# Fitting a Helical Minibinder to a Pontibacter Response Regulator

A protein surface that mixes hydrocarbon with polar and charged groups poses two problems at once. A binder must shield the nonpolar parts from water, yet offer a partner to any polar group it buries. Here the surface belongs to a response regulator from Pontibacter, possibly a single domain of it, and the binder is a 79-residue miniprotein. All structures and binding outcomes are computed from modelled interfaces, not measured.

Target sequence: MKKKILLIDDDSTYIYILKQLLKKHDEVGEIVTAESGSEALGILKSDFEMCQMPVVIISDIEMPVMNGILFLRELESLKLVDHRITKIVLNSNNSRYDDMDWSVESPDIVYFQKPLNFKKILLILSDQH

Starting binder: QKKSSKKIRKLEKQIRKLKRREKKLIRKLRKIMGSGDKSKKGKRRADRLMEQLIKLYEKLFKLQQKLQKEKREMAKRKQ

The two are predicted to dock like this:
Amino acid sequence: MKKKILLIDDDSTYIYILKQLLKKHDEVGEIVTAESGSEALGILKSDFEMCQMPVVIISDIEMPVMNGILFLRELESLKLVDHRITKIVLNSNNSRYDDMDWSVESPDIVYFQKPLNFKKILLILSDQH
Amino acid sequence: QKKSSKKIRKLEKQIRKLKRREKKLIRKLRKIMGSGDKSKKGKRRADRLMEQLIKLYEKLFKLQQKLQKEKREMAKRKQ
Repeated sequence: MKKKILLIDDDSTYIYILKQLLKKHDEVGEIVTAESGSEALGILKSDFEMCQMPVVIISDIEMPVMNGILFLRELESLKLVDHRITKIVLNSNNSRYDDMDWSVESPDIVYFQKPLNFKKILLILSDQH
Repeated sequence: QKKSSKKIRKLEKQIRKLKRREKKLIRKLRKIMGSGDKSKKGKRRADRLMEQLIKLYEKLFKLQQKLQKEKREMAKRKQ
């Protein structure tokens, strides 16, 4: 079964690049994009009701209105994500996030500094925790 | 040991050169996408730039693996 992926980032150029990089991998199926946390929540609420939740969510941190941390907290509050099924990845080009302890937000959060190169993409697509 | 250090520095130089090219390619992509040029010509140019970027990432990945291997082997010899 091919992996459904949700990409959340207000940088359309980065979304284009990341989508093209992901498409190089045969295990990648549908790629859905959102330009904000609010748009992403709307997509996930619909996917949850239809039992079509993504297996990977890749979210930027610094986004206007609802940043990636607030988005993550809202996901947890609404109980939309089963972390046994869905891997959540945060990424940012701001180095202040590199040393944060993401396990405080959730034990299953993965963080990478942008850009997501081939090595990081292989780690994201792997089944290892 | 002198040959290992020289090989590491050569790999690091190659990686820095590729990272500079990466920045230039991304800047060109941003310019096309930011201009709002939705023409077939603009899309084709963006696709060609993306093809170059993918090839660059493949090369960069291979060089980074070689560098990691050389550093690991150098560390073993010091122990």

The site comprises a helical face of the target, from T13 to K24, the nearby loop residue D11, and a loop-to-helix stretch from P115 to K120. The binder meets it with two helices: positions 22 to 33 lie in the first, and 42 to 64 in the second. Each trial makes replacements in the current lead, initially the starting binder. They come in pairs, so their individual effects cannot be separated.

## Trial 1: Positions 43 and 57

Replacing K with Q at position 43 and Y with F at position 57 flags a possible large affinity loss. Binder K43 has no consistent target contact, while Y57 rests against target L21 and F118. The pair removes a charge and a hydroxyl, but the variant cannot be placed reliably, leaving the loss unexplained.

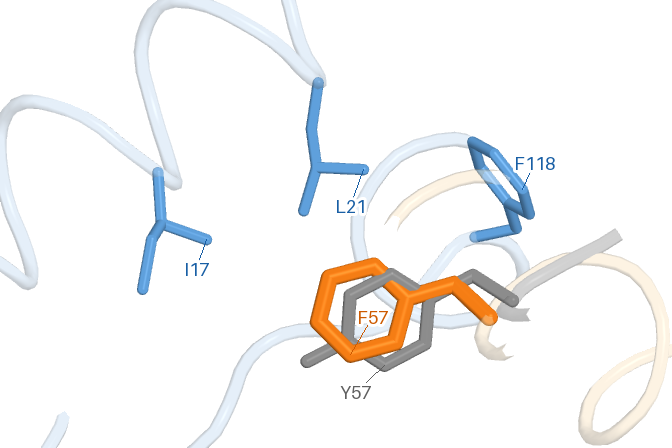
Y to F at position 57 near target I17, L21 and F118, with the old side chain gray, the new one orange and target residues blue. Throughout, dashed lines are the polar contacts of just the one model drawn; a bond that most other predictions lack is treated as absent in the text.

## Trial 2: Positions 22 and 33

With E to W at position 22 and M to S at position 33, the variant is probably a weaker binder than the current lead. The binding arrangement changes. Binder E22 only grazes target P115, whereas W22 lies against T13 and I17. Binder M33 covers target T13 and Y16, but S33 just brushes Q20. Serine may be too small to shield that patch.

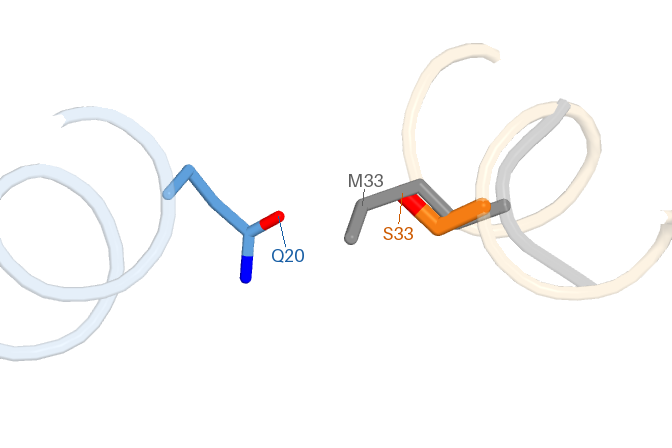
M to S at position 33 near target Q20, with the old binder laid onto the new pose.

## Trial 3: Positions 33 and 47

The model says that M to K at position 33 and D to T at position 47 greatly weaken the interface. Both original residues engage target Y16, M33 through nonpolar contact and D47 through a hydrogen bond. No dependable structure emerges, but adding a charge while removing a carboxylate could disturb both interactions.

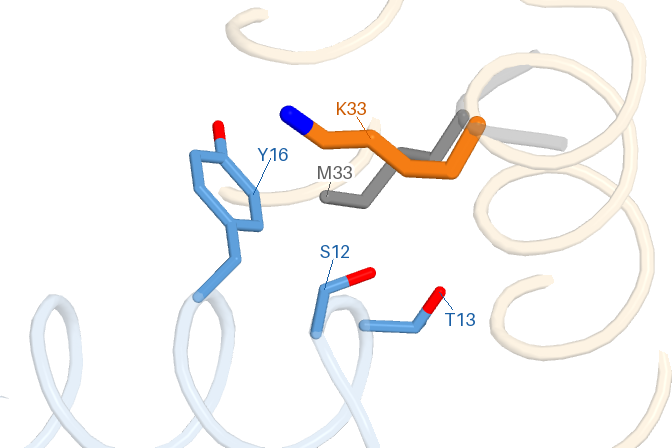
M to K at position 33 near target S12, T13 and Y16, with the variant laid onto the earlier pose.

## Trial 4: Positions 22 and 61

Given E to D at position 22 and F to Y at position 61, the model expects diminished binding. Binder E22 is peripheral, while F61 sits against target F118 and K119. The added hydroxyl might be costly to bury there, although the variant's placement is too uncertain to tell.

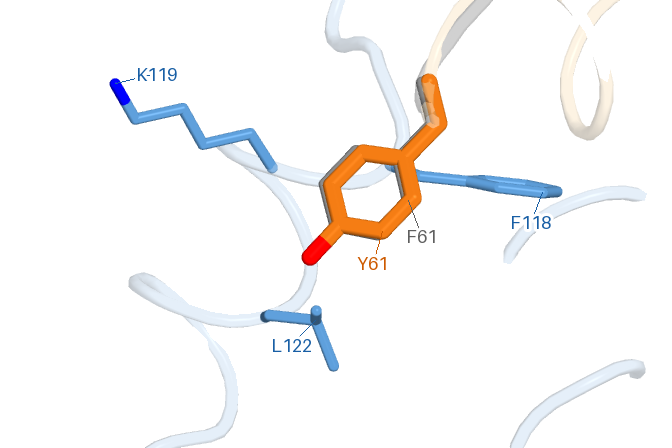
F to Y at position 61 near target F118, K119 and L122, with the variant laid onto the earlier pose.

## Trial 5: Positions 33 and 47

M to V at position 33 and D to L at position 47 are predicted to weaken binding sharply. The new contacts are unresolved. Valine has less reach than methionine toward target T13 and Y16, and leucine cannot hydrogen-bond to Y16, so either could contribute.

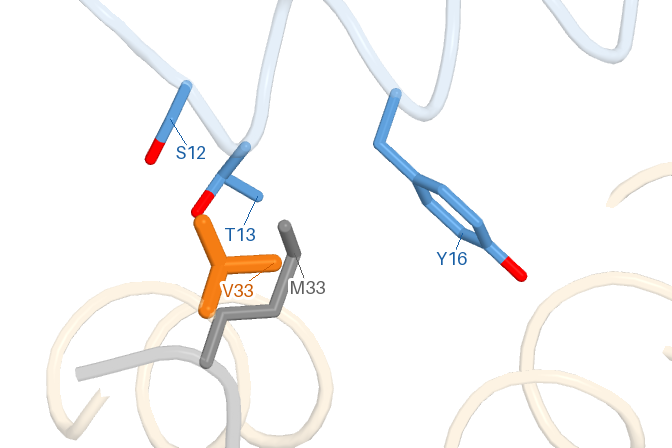
M to V at position 33 near target S12, T13 and Y16, with the variant laid onto the earlier pose.

## Trial 6: Positions 30 and 61

Carrying R to K at position 30 and F to Y at position 61, the modelled complex appears far less stable than the current lead's. Binder R30 forms a salt bridge with target D11 and leans on T13. Lysine keeps the charge but lacks arginine's broad hydrogen-bonding group. No reliable placement results, and Y61 is again present in a setback.

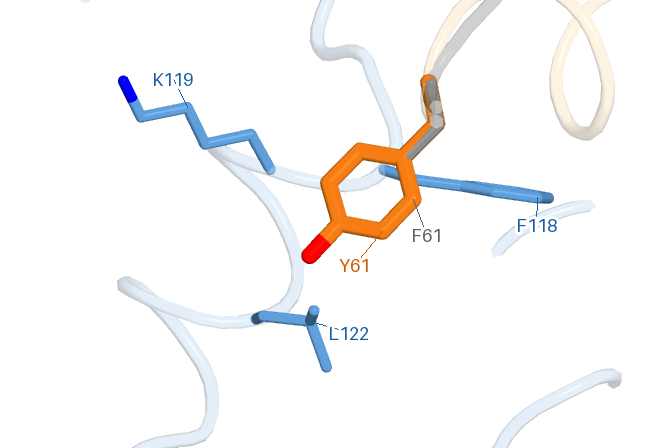
F to Y at position 61 beside target F118, K119 and L122, with the variant laid onto the earlier pose.

## Trial 7: Positions 50 and 53

M to F at position 50 and L to D at position 53 signal a possible large drop in affinity. Binder M50 nestles among target Y16, I17, Q20 and L21, and L53 also meets I17. The variant's position is uncertain, but a rigid ring could crowd this cluster, and a charge beside I17 would be expensive to strip of water.

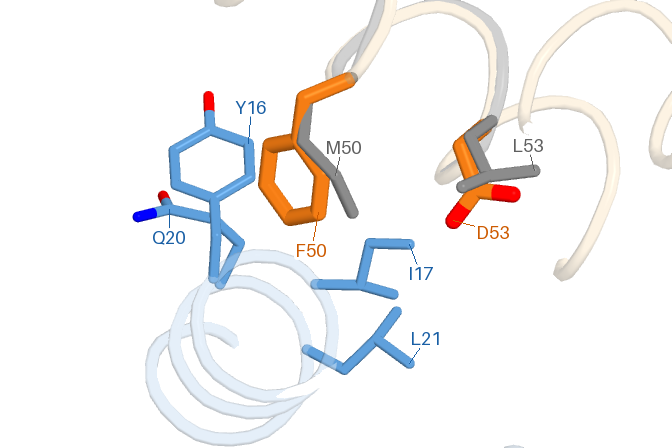
M to F at position 50 and L to D at position 53 near target Y16, I17, Q20 and L21, with the variant laid onto the earlier pose.

## Trial 8: Positions 54 and 64

With I to L at position 54 and Q to F at position 64, the variant is probably a much weaker binder. Binder I54 lies along target K24, and Q64 only skims N117. One replacement alters branching and the other adds bulk, but without a trustworthy structure the cause remains open.

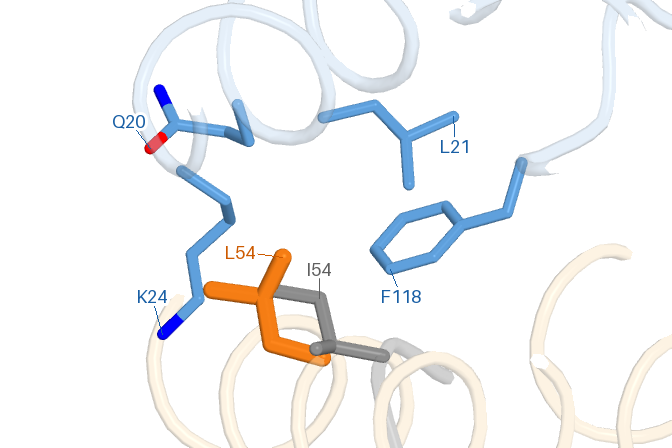
I to L at position 54 near target Q20, L21, K24 and F118.

## Trial 9: Positions 47 and 53

According to the model, D to E at position 47 and L to N at position 53 leave the interface about as strong. The binder sits differently: E47 loses the hydrogen bond to target Y16, and N53 only brushes I17 and L21. The new arrangement may compensate, and the current lead is retained.

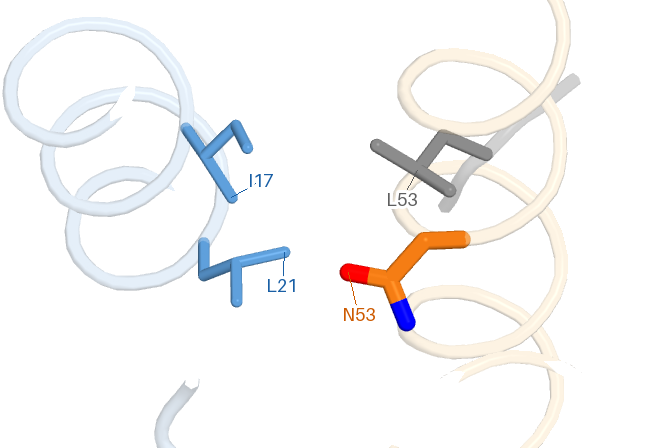
L to N at position 53 near target I17 and L21.

## Trial 10: Positions 26 and 33

Given I to T at position 26 and M to L at position 33, expected binding is essentially unaltered. Position 26 trades target I17 for T13, and L33 preserves methionine's contacts with T13 and Y16. Binder L29 gains those same partners, and I54 gains target L21. However, binder M50 loses L21, and Y57 and F61 lose target F118. The changes seem to cancel, and neither replacement is kept.

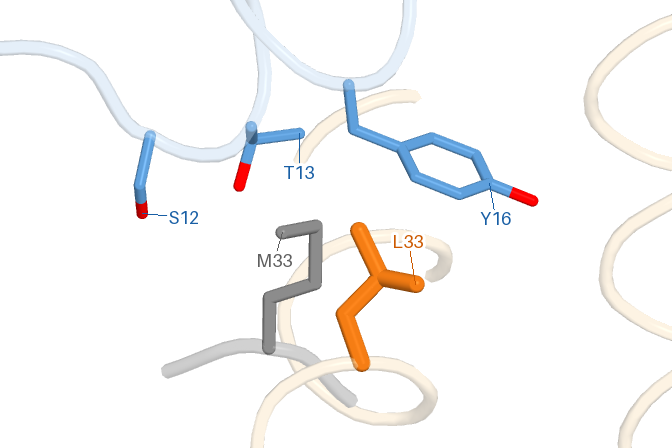
M to L at position 33 near target S12, T13 and Y16.

## Trial 11: Positions 33 and 47

M to Q at position 33 and D to E at position 47 are computed to weaken binding greatly, with no settled placement. Since E47 is tolerated in trial 9, albeit in another arrangement, suspicion falls on putting a polar amide where methionine covers target T13 and Y16.

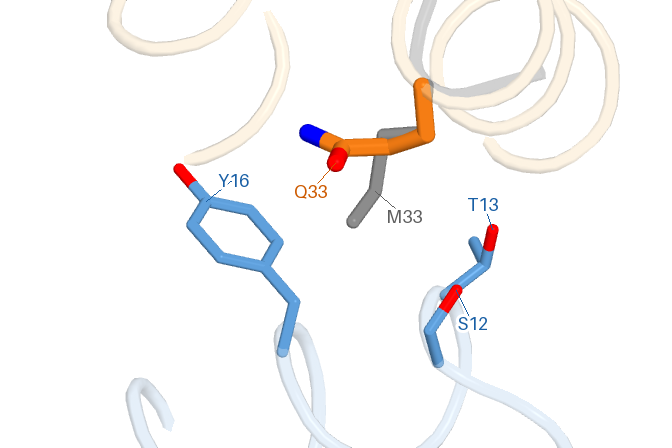
M to Q at position 33 near target S12, T13 and Y16, with the variant laid onto the earlier pose.

## Trial 12: Positions 47 and 57

Carrying D to K at position 47 and Y to F at position 57, the modelled complex appears much less stable. Lysine reverses the charge of the group bonded to target Y16, while phenylalanine keeps a ring for L21 and F118. The reversal is the more drastic chemistry, but no new contacts can be assigned.

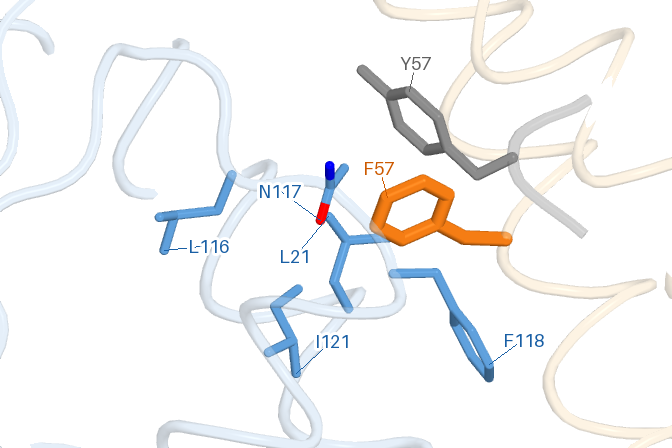
Y to F at position 57 near target L21, L116, N117, F118 and I121.

## Trial 13: Positions 47 and 57

D to L at position 47 and Y to E at position 57 flag a possible affinity loss. The binder gives up its hydrogen-bonding partner for target Y16 and swaps the ring facing L21 and F118 for a charge. Both could hurt, though the structure is too uncertain to show how.

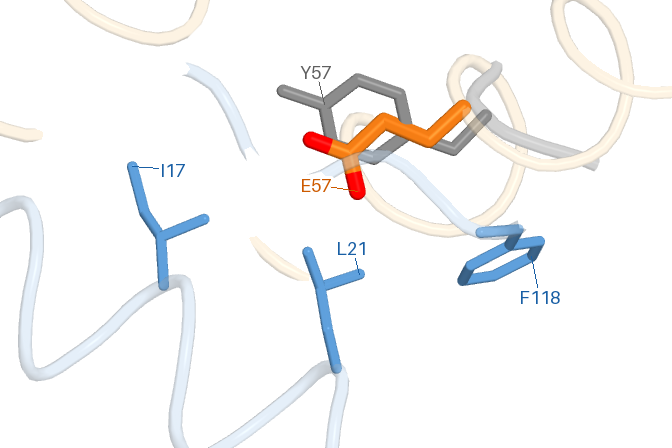
Y to E at position 57 near target I17, L21 and F118, with the variant laid onto the earlier pose.

## Trial 14: Positions 33 and 57

With M to L at position 33 and Y to F at position 57, the variant is probably a much stronger binder, and it becomes the current lead. Binder L33 still covers target T13 and Y16. F57 keeps target L21 and exchanges F118 for I17, P115 and N117, bridging helix and loop.

As in trial 10, binder L29 gains target T13 and Y16, and I54 gains L21. Binder M50 loses target L21, I54 loses K24, and F61 loses F118. Losing the hydroxyl may let the ring settle into a largely nonpolar space. Yet F57 accompanies large predicted losses in trials 1 and 12, and L33 a neutral result in trial 10, so the credit belongs to the pair.

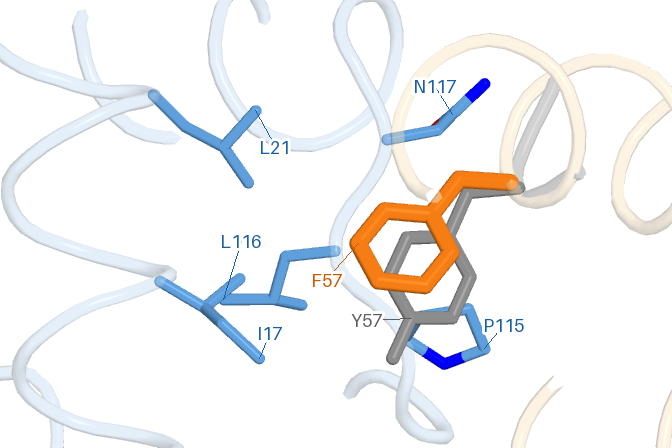
Y to F at position 57 near target I17, L21, P115, L116 and N117, with the old binder laid onto the new pose.

## Trial 15: Positions 54 and 58

The model says that I to V at position 54 and E to Q at position 58 severely weaken the interface. In the current lead, I54 meets target L21, and E58 hydrogen-bonds to N117 and the backbone of F118. The variant cannot be positioned with confidence. Valine may leave a gap, and a neutral amide accepts hydrogen bonds less strongly than a carboxylate.

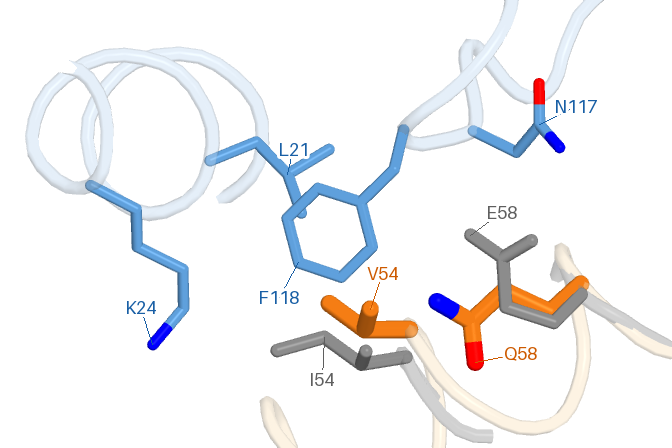
I to V at position 54 and E to Q at position 58 near target L21, K24, N117 and F118, with the variant laid onto the earlier pose.

## Trial 16: Positions 60 and 61

Given L to F at position 60 and F to W at position 61, the model expects poorer binding. Both positions keep their target partners: P115 for position 60, and N117, K119 and K120 for position 61. However, binder E58 loses its hydrogen bond and close contact with target N117. The larger rings may disturb that polar fit.

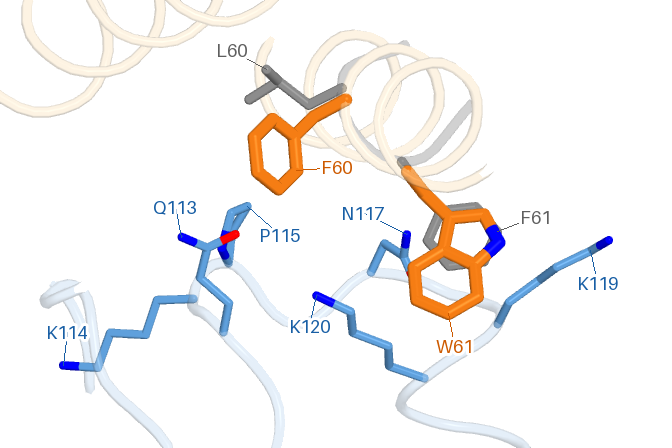
L to F at position 60 and F to W at position 61 near target P115, N117, K119 and K120.

## Trial 17: Positions 33 and 54

L to W at position 33 and I to Y at position 54 are predicted to weaken binding markedly. Large rings replace the aliphatic groups facing target T13 and Y16, and L21, respectively. Crowding is plausible, but no reliable structure confirms it.

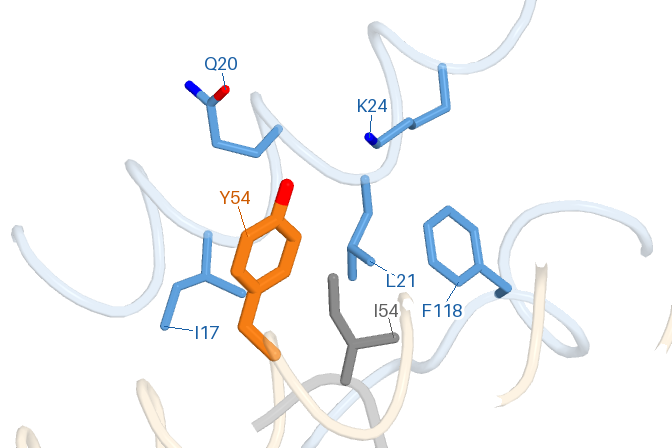
I to Y at position 54 near target I17, Q20, L21, K24 and F118.

## Trial 18: Positions 30 and 57

Carrying R to K at position 30 and F to V at position 57, the modelled complex appears about as stable as the current lead's. The binder shifts. K30 meets target Y16 instead of forming the D11 salt bridge, and V57 retains only P115. These contacts do not explain the even result, and the current lead stays.

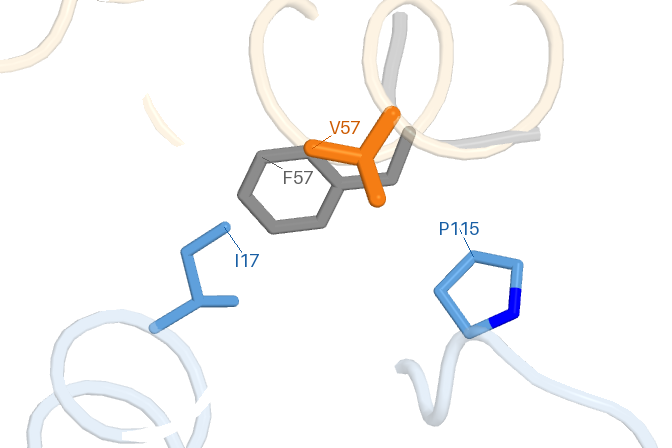
F to V at position 57 near target I17 and P115, with the old binder laid onto the new pose.

## Trial 19: Positions 42 and 50

G to A at position 42 and M to V at position 50 flag a possible affinity gain, and both are carried forward. Neither G42 nor A42 consistently touches the target, though alanine generally stabilizes helices. Binder V50 keeps methionine's partners, target Y16, I17 and Q20.

Binder A46 gains contact with target Y16, D47 now hydrogen-bonds to it, and E51 forms a salt bridge with target K24. Meanwhile, binder I26, F57 and L60 lose target I17, L21 and P115, respectively. A firmer helix, or a closer approach allowed by the shorter valine, could account for the gain.

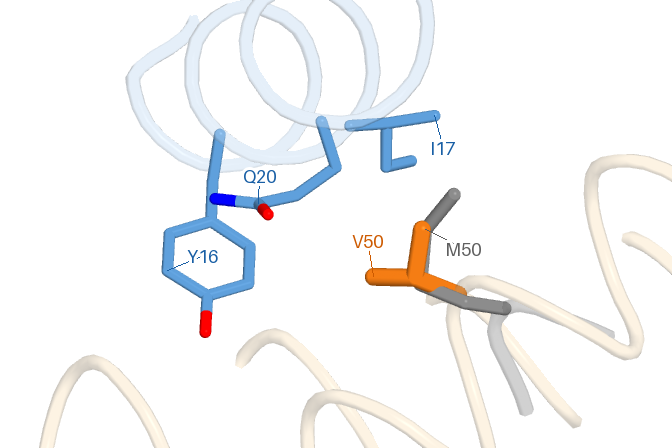
M to V at position 50 near target Y16, I17 and Q20.

## What this target asks of a binder

The best design is that of trial 19, combining L33, A42, V50 and F57. It is predicted to bind far better than the start, through a confidently modelled interface.

Final binder: QKKSSKKIRKLEKQIRKLKRREKKLIRKLRKILGSGDKSKKAKRRADRLVEQLIKLFEKLFKLQQKLQKEKREMAKRKQ

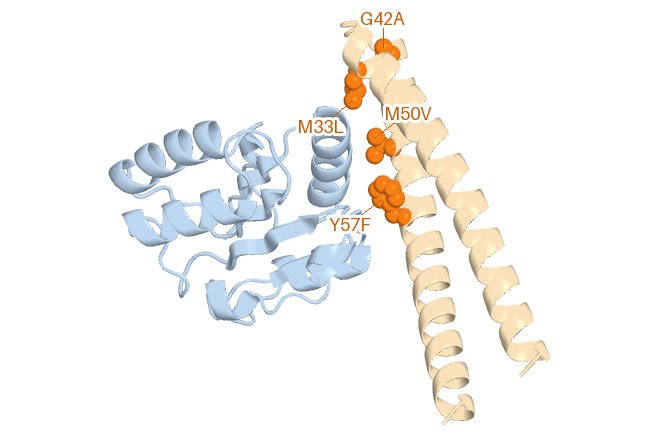
The final complex, with the target pale blue, the binder pale orange and side chains that differ from the start as orange spheres.

The predictions favor an aliphatic cover for the target's helical face. Binder L29 and L33 shield target T13 and Y16, with A46 beside Y16. Binder V50 and L53 converge on target I17, while I54 reaches L21, K24 and F118. Phenylalanine suits position 57, between target I17 and P115, when paired with L33. It also suits position 61, against target N117, K119 and K120.

Around this core, the favored design supplies matched polar partners: binder R30 for target D11, D47 for Y16, E51 for K24, and E58 for N117 and the F118 backbone. Even trades in other arrangements suggest that R30, D47, L53 and F57 are not indispensable.

The predictions disfavor variants with polar, short or very bulky residues at position 33, rings at 50 or 54, acids at 53 or 57, and tyrosine or tryptophan at 61. Even close substitutes for I54 or E58 accompany large predicted losses. Each warning rests on paired replacements, so it is a guide for this binder rather than a rule for a single residue.